Designing a minibinder against the thioesterase THEM4

The binder covers a surface of Penicillium acyl-coenzyme A thioesterase THEM4 that runs from helices and loops to neighboring strands. Aromatic and aliphatic side chains lie among polar and charged ones, and the 89-residue binder lays two helices across them.

Target sequence: MRSLFEGYRPTFKPHSLGYEAESLLLLTPSQQMCYYDGKLFGGYIALLMDRILADCCKHKDKPAFTAYLNTSFNHSVPPSGPMLLRAWPEKVEGRKVFLKGSVRIPGKEAHDWVDAVRTDALFIRPKP

Starting binder: SKEKKEKLLERKRLVEEFFDIIEKLLKDSIEEKQKNYEEFKSYGDDDDDDKEILKNMKENLEQFKEYYKEFLKIRKKVEKKLEEELEEQ

A model of the two together, with the target as the first chain:
């Protein structure tokens, strides 16, 4: 749904195994309300990651299905700050496409980014 | 004041609409992940044993079930807070 992903605008660049994807995202006030104790709800973050990992997965005419999207939360993500969503392929074994993802947030210095969330995913392409 | 109450009502409506979307997506994701887990478990491909993949798929399904439970708690707390703010107007 567009309202869930407002502001999400991924860019892609070539990778030896397909494409990398990145999206800088600043949430709207309504999106920011999905929080607890000053941190963005982890399930919402997982839905955002599912979207960028799917967009990153290289497929032309055939959808790949998500086998898993396992997320680790290393630091709290504030709902009001910018976040950088990232997805990239790690390896491809036949129909199995292994992907990595992260959410980066600003660190102490202006150009420092901290990996607050990491995702390991597997997408499986349909048979030819 | 009327203006303040009208702003609170609009905010409540937007938040509830957003939460409806998230709740549906989490429920749909759990159903899809459960279906995919069962399909992969029964899969008869020529590939070697994928025990690690099945383990990760099960963990993912359980993680999304936890997301759903956590979301319901968040939703209840936020909606209660918004209702209390409206009653103060």
């Amino acid at each position: 749904m567009r309202s869930l992903f407002e502001g999400y605008r991924p860019t892609f660049k070539p990778h030896s195994l397909g494409y990398e994807a990145e999206s800088l995202l600043l949430l709207t006030p309504s999106q920011q309300m999905c929080y607890y104790d000053g941190k963005l709800f982890g399930g919402y973050i997982a839905l955002l990651m599912d979207r960028i990992l799917a967009d990153c997965c290289k497929h032309k005419d055939k959808p790949a299905f998500t086998a898993y999207l396992n997320t680790s939360f290393n630091h709290s993500v504030p709902p009001s700050g910018p976040m950088l969503l990232r997805a990239w392929p790690e390896k491809v074994e036949g129909r199995k496409v292994f992907l990595k993802g992260s959410v980066r947030i600003p660190g102490k210095e202006a150009h420092d980014w901290v990996d607050a969330v990491r995702t390991d995913a597997l997408f499986i392409r349909p048979k030819p | 004041s009327k203006e303040k109450k009208e702003k609170l009502l609009e905010r409540k409506r937007l938040v509830e609409e957003f939460f409806d979307i998230i709740e549906k997506l989490l429920k749909d994701s759990i159903e899809e992940k459960q279906k995919n887990y069962e399909e992969f478990k029964s899969y008869g491909d020529d590939d070697d044993d994928d025990k690690e993949i099945l383990k990760n798929m099960k963990e993912n399904l359980e993680q999304f079930k936890e997301y759903y439970k956590e979301f319901l708690k968040i939703r209840k707390k936020v909606e209660k807070k918004l209702e209390e703010e409206l009653e103060e107007q």

All structures and binding changes here come from computation, and none has been checked by experiment. Each mutant is made from, and compared with, the incumbent, the best design so far. Substituted residues always belong to the binder.

1. Problem: Glu16, in the first helix, has no steady contact with the target. What does Glu16Lys do? Solution: Binding is predicted to be unchanged. Lysine finds no lasting partner either, which probably explains why reversing the charge matters so little.

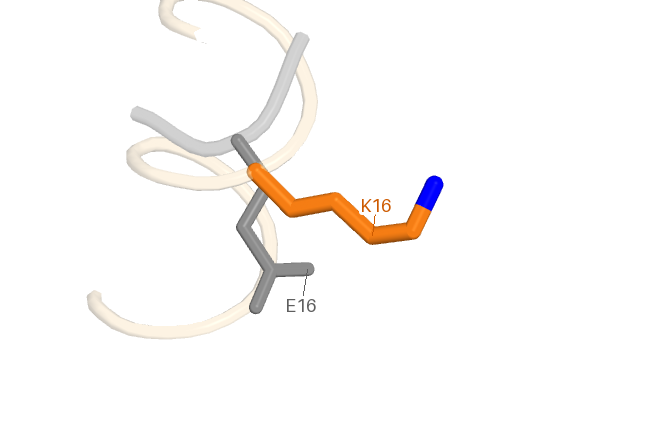
Glu16Lys, with no target residue near enough to draw; close-ups show old side chains in gray, new ones in orange and target residues in blue. These views use one predicted model apiece and draw its polar contacts as dashes; the text follows the consensus of the predictions, so the two can differ.

2. Problem: Val78, in the second helix, grazes target Met33. How does Val78Phe fare? Solution: The substitution is computed to be neutral. The ring rests against Met33, but the fuller contact brings no evident benefit.

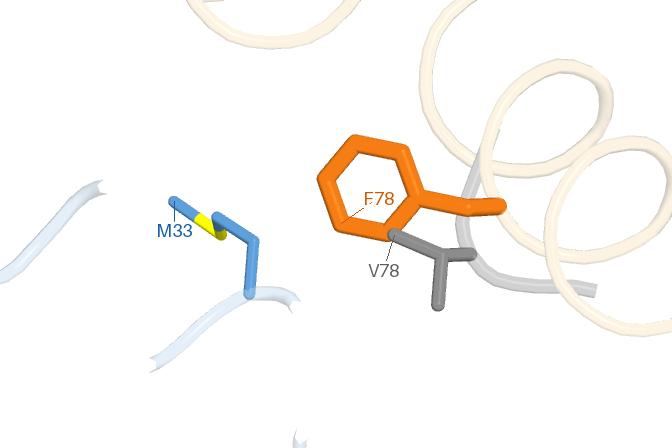
Val78Phe beside target Met33.

3. Problem: In the second helix, Ile53 touches target Lys96 and Leu122, Tyr67 covers target Gly42, Gly43, Ala46 and Phe73, and Phe71 meets target Phe41. What follows from Ile53Phe/Tyr67Thr/Phe71Trp? Solution: This mutant is expected to be a much weaker binder. Phe53 and Trp71 retain the old partners, but Thr67 only brushes target Phe41 and Gly43, and the binder shifts. Losing the tyrosine ring is a plausible cause, though not isolated here.

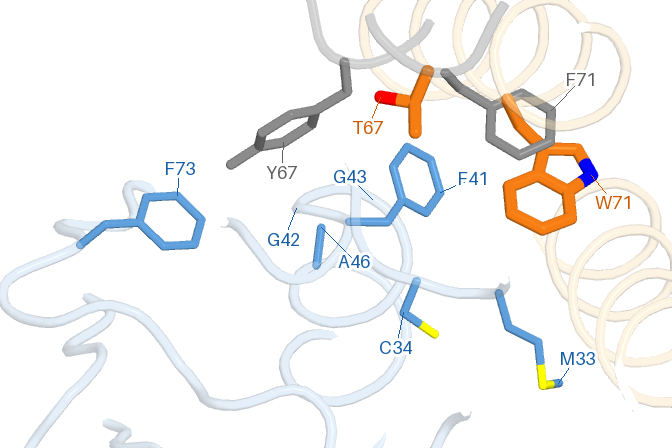
Tyr67Thr and Phe71Trp near target Phe41, Gly42, Gly43 and Ala46.

4. Problem: Asn36 touches target Phe65 and hydrogen-bonds to the target's Thr66 backbone, Met57 meets target Ala67 and Tyr68, and Glu70 meets target Phe41. What about Asn36Leu/Met57Ile/Glu70Trp? Solution: Predicted binding stays level. The binder shifts, Leu36 and Ile57 both touch Phe65, and Trp70 keeps Phe41. Contacts gained and lost may cancel.

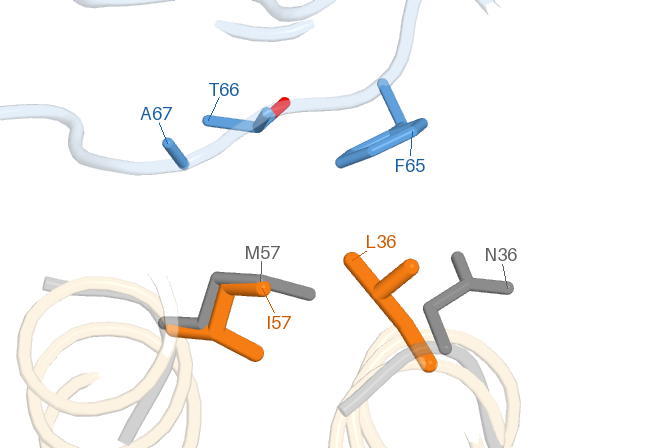
Met57Ile and Asn36Leu near target Phe65, Thr66 and Ala67, with the old binder overlaid on the new pose.

5. Problem: Glu59, in the second helix, just reaches Asn70 of the target. Does Glu59Tyr matter? Solution: No real change in binding is predicted, although tyrosine lies more fully against Asn70.

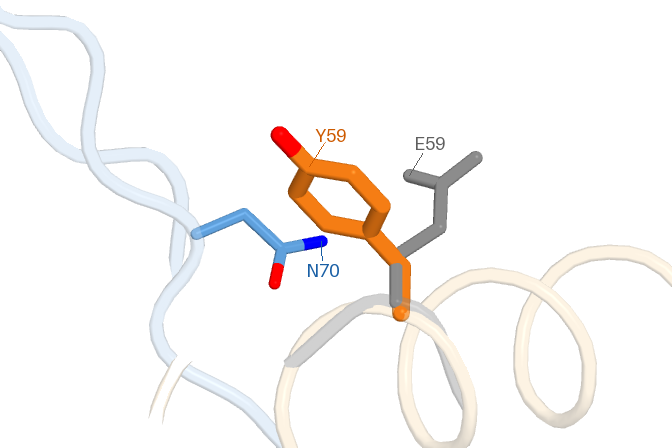
Glu59Tyr beside target Asn70.

6. Problem: Tyr43 grazes target Arg95 and Lys127, Asn56 touches target Tyr68 and makes a backbone hydrogen bond to target Asn70, and Val78 grazes target Met33. What does Tyr43Leu/Asn56Thr/Val78Ser do? Solution: The set is computed to be neutral. Thr56 keeps only Tyr68, while Leu43 and Ser78 have no steady partners, so the lost contacts appear dispensable.

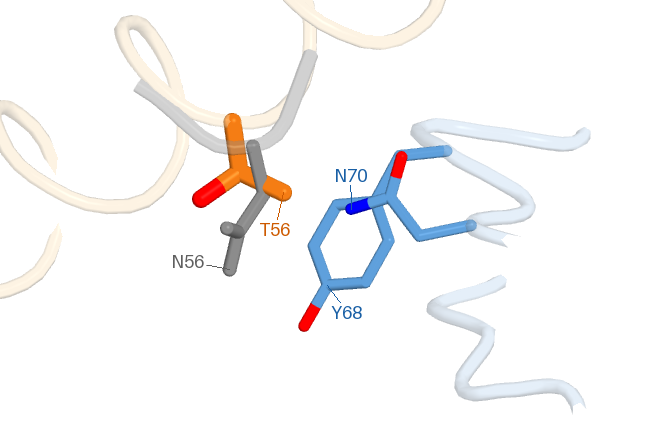
Asn56Thr with target Tyr68 and Asn70.

7. Problem: Glu59 lightly touches target Asn70. How does the aliphatic substitution Glu59Leu compare? Solution: An equally strong binder is expected. Leucine also only skims Asn70, suggesting that the glutamate's charge contributes little.

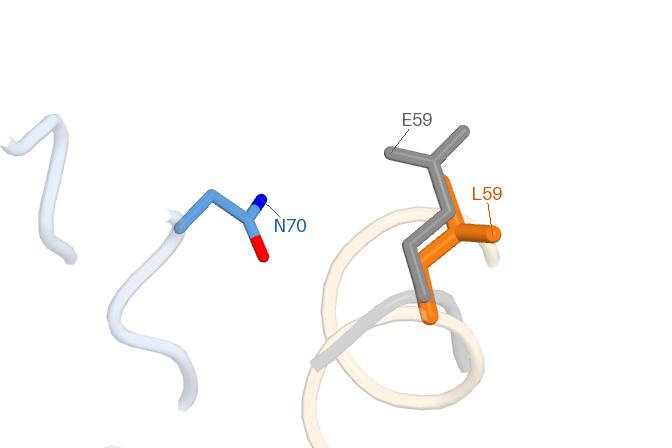
Glu59Leu beside target Asn70.

8. Problem: Leu26, in the first helix, sits against target Phe41 and Leu47. What is the effect of Leu26Lys? Solution: It is predicted to weaken binding greatly. Lysine meets target Gly43 instead, the binder shifts, and binder Tyr67 loses target Gly42 and Gly43. This nonpolar patch probably accommodates a charge poorly.

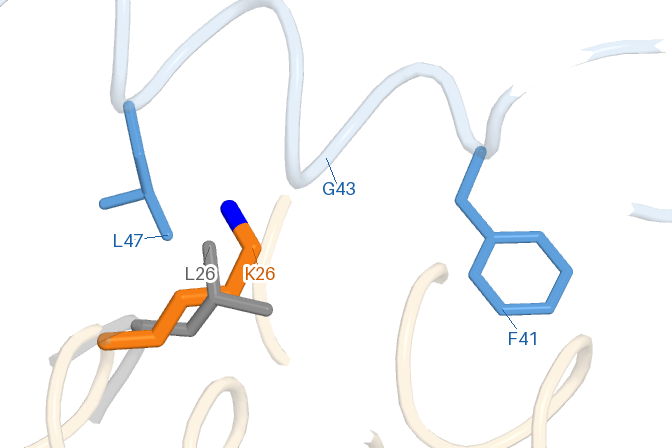
Leu26Lys among target Phe41, Gly43 and Leu47.

9. Problem: Asn60 lies against target strand residues Tyr68 and Leu69 and hydrogen-bonds to the Leu69 backbone. How does Asn60Lys fare? Solution: It is computed to be unfavorable. Lysine keeps both neighbors and bonds to target Asn70, but the bond to Leu69 disappears. A short amide probably fits the strand's backbone better.

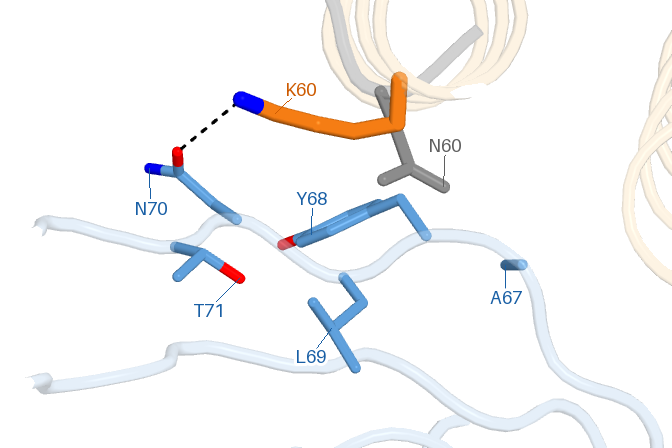
Asn60Lys alongside target Tyr68, Leu69 and Asn70.

10. Problem: Glu59 makes glancing contact with target Asn70. What does Glu59His do? Solution: Predicted binding holds steady. Histidine settles against Asn70, but with tyrosine and leucine also neutral, this position seems permissive.

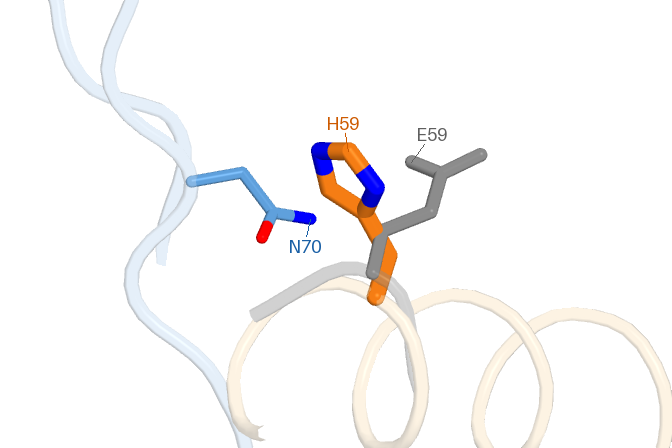
Glu59His beside target Asn70.

11. Problem: Leu14, in the first helix, brushes target Ser30. What comes of Leu14Phe? Solution: The computed effect is negligible. Phe14 reaches target Met33, as does binder Phe18, which gives up target Gln31 and Tyr44, perhaps an even trade.

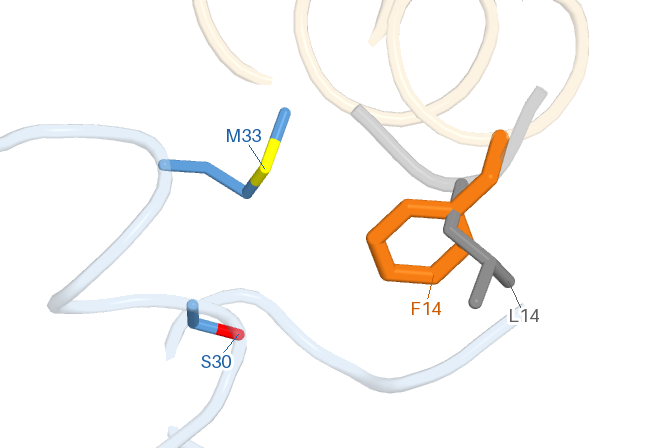
Leu14Phe near target Ser30 and Met33.

12. Problem: Leu25 touches target Leu4 and Leu47, Asn56 engages target Tyr68 and Asn70, and Ile74 meets target Tyr36 and Phe41. How does Leu25Tyr/Asn56Thr/Ile74Val compare? Solution: A weaker binder is expected. Tyr25 adds target Phe5, Thr56 keeps Tyr68, and the shorter Val74 loses steady contact. Since mutant 6 tolerates Asn56Thr, suspicion falls on the other two substitutions.

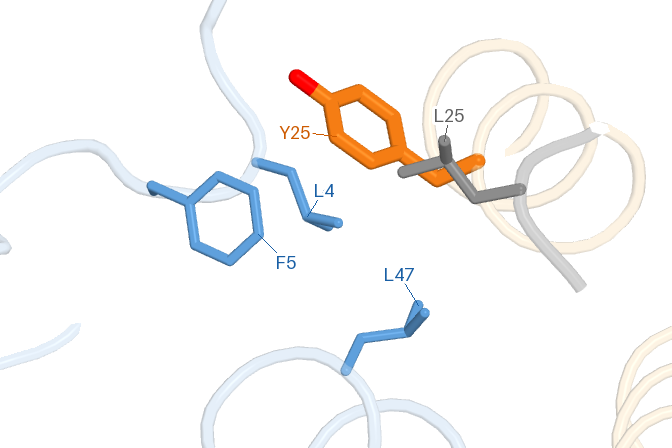
Leu25Tyr with target Leu4, Phe5 and Leu47.

13. Problem: Phe18, in the first helix, contacts target Leu4, Ser30, Gln31, Cys34 and Tyr44. What does Phe18Asp do? Solution: It is predicted to strengthen binding, and this mutant replaces the starting design as the incumbent. Aspartate forms a salt bridge with target Arg2, hydrogen-bonds to Ser30 and touches Gln31. Binder Glu17 and Ile21 also meet Arg2. This partly polar site seems to reward matched polar partners over broad ring contact.

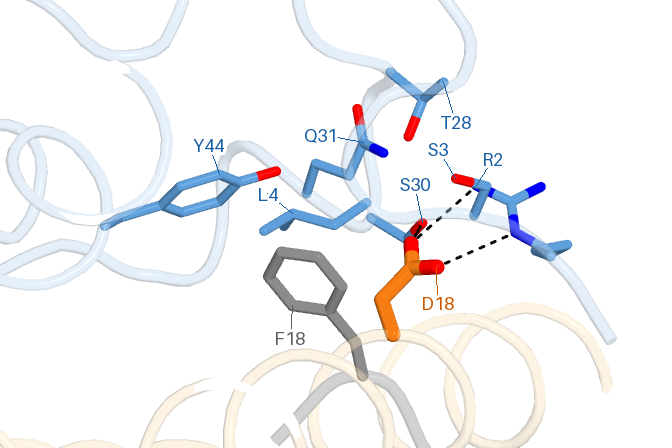
Phe18Asp near target Arg2, Ser30, Gln31 and Tyr44.

14. Problem: Glu17 now rests against target Arg2. Does Glu17Asp make a difference? Solution: Binding is expected to stay about the same. The shorter side chain loses Arg2, so that contact is probably minor.

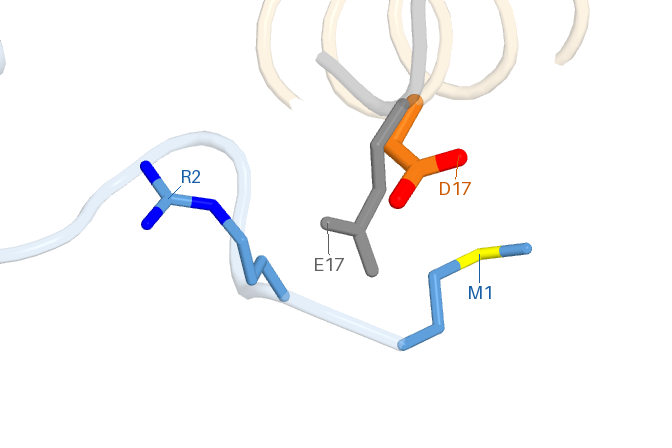
Glu17Asp near target Met1 and Arg2.

15. Problem: Leu25 touches target Leu4, Phe5 and Leu47, Leu26 touches target Leu47, and Glu70 touches target Phe41. What follows from Leu25Ala/Leu26Pro/Glu70Ser? Solution: The combination is computed to be neutral. Ala25 keeps Leu4 and Phe5, Pro26 keeps Leu47, and Ser70 keeps Phe41. Proline usually strains a helix, and the contacts do not fully explain its tolerance here.

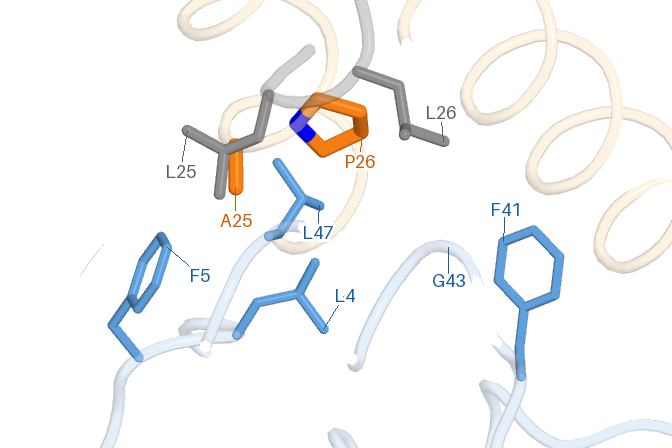
Leu25Ala and Leu26Pro near target Leu4, Phe5, Phe41 and Leu47.

16. Problem: Glu70 lies against Phe41 in a target loop. How does Glu70Asp fare? Solution: Predicted binding is essentially unaltered. Aspartate retains the contact, as tryptophan and serine do, suggesting little preference here.

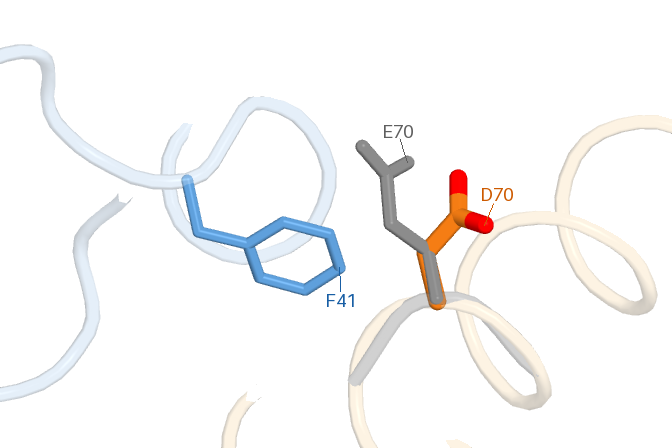
Glu70Asp beside target Phe41.

17. Problem: Tyr67 covers target Phe41, Gly42, Gly43 and Ala46. What is the effect of Tyr67Arg? Solution: It is computed to be strongly unfavorable. Arginine retains only Gly43 and Ala46. Glycines leave the backbone exposed, and a flat ring probably covers that surface better than a flexible, charged chain or the small threonine of mutant 3.

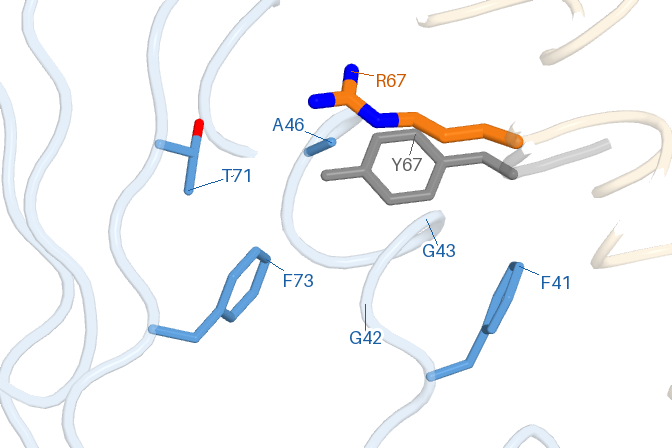
Tyr67Arg with target Phe41, Gly42, Gly43 and Ala46.

18. Problem: Phe64 touches target Ala46, Tyr67 covers the target's glycine patch, and Phe71 meets target Cys34 and Phe41. What about Phe64Tyr/Tyr67Lys/Phe71Gln? Solution: A far weaker binder is expected. Tyr64 hydrogen-bonds to target Asp50, but Lys67 keeps only Ala46 and Gln71 scarcely reaches Phe41. Ring loss at position 67 likely contributes, though the other substitutions may too.

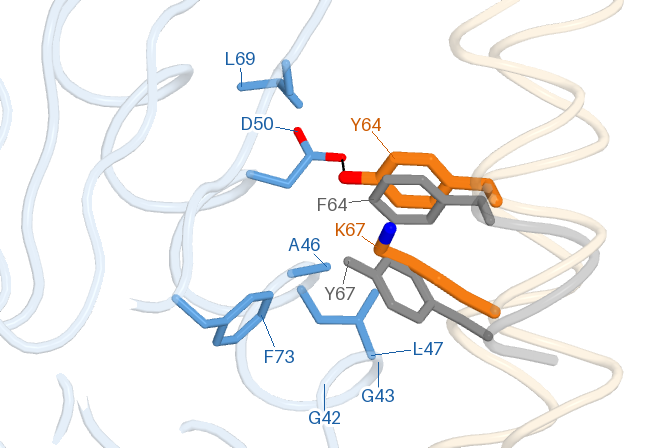
Tyr67Lys and Phe64Tyr near target Gly42, Gly43, Ala46 and Asp50.

19. Problem: Phe19 touches target Met33 and Cys34, Leu26 touches target Leu47, and Val78 touches target Met33. What does Phe19Leu/Leu26Phe/Val78Ser do? Solution: The set is predicted to strengthen binding and is carried forward. Phe26 spans target Phe41, Gly43 and Leu47, and Ser78 hydrogen-bonds to the Met33 backbone. Leu19 has no steady contact, and binder Asp18 loses its salt bridge. Fuller nonpolar packing by Phe26 may explain the gain, but no mutant isolates it.

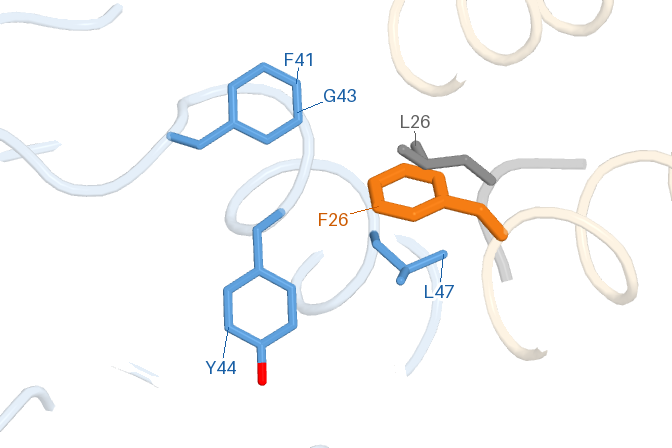
Leu26Phe among target Phe41, Gly43, Tyr44 and Leu47.

The best design overall is mutant 19, carrying Phe18Asp/Phe19Leu/Leu26Phe/Val78Ser. It is expected to be a much stronger binder than the starting design, and its interface is modelled with confidence.

Final binder: SKEKKEKLLERKRLVEEDLDIIEKLFKDSIEEKQKNYEEFKSYGDDDDDDKEILKNMKENLEQFKEYYKEFLKIRKKSEKKLEEELEEQ

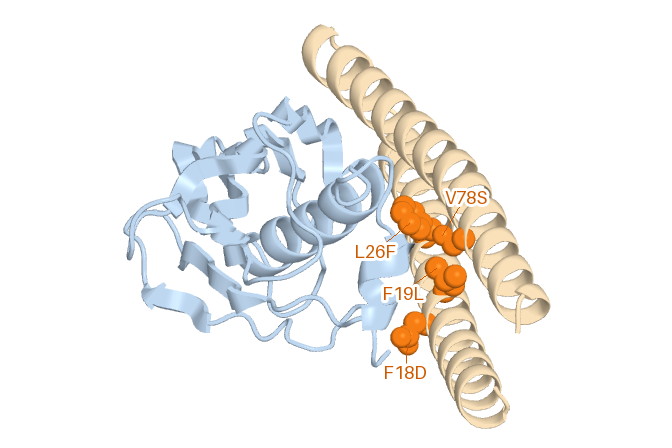
The final complex, with the target pale blue, the binder pale orange and the substituted side chains as orange spheres.

The predictions favor nonpolar coverage of target Phe41, Gly43, Ala46 and Leu47, with an aromatic ring at binder position 67 and a hydrophobic residue at 26, phenylalanine in the best design. At binder position 18 they favor aspartate over phenylalanine, and in the final model it hydrogen-bonds to target Ser3 and Ser30. Binder Phe64 and Ile74 extend the nonpolar contact, while binder Phe40, Ile53 and Met57 cover the target's strands, although none of these five is tested alone.

Binder positions 16, 17, 59 and 70 accept the substitutions tried without predicted gain. The predictions argue against lysine at 26 or 60 and against removing the ring at 67. Less certainly, they discourage pairing tyrosine at 25 with a shorter side chain at 74.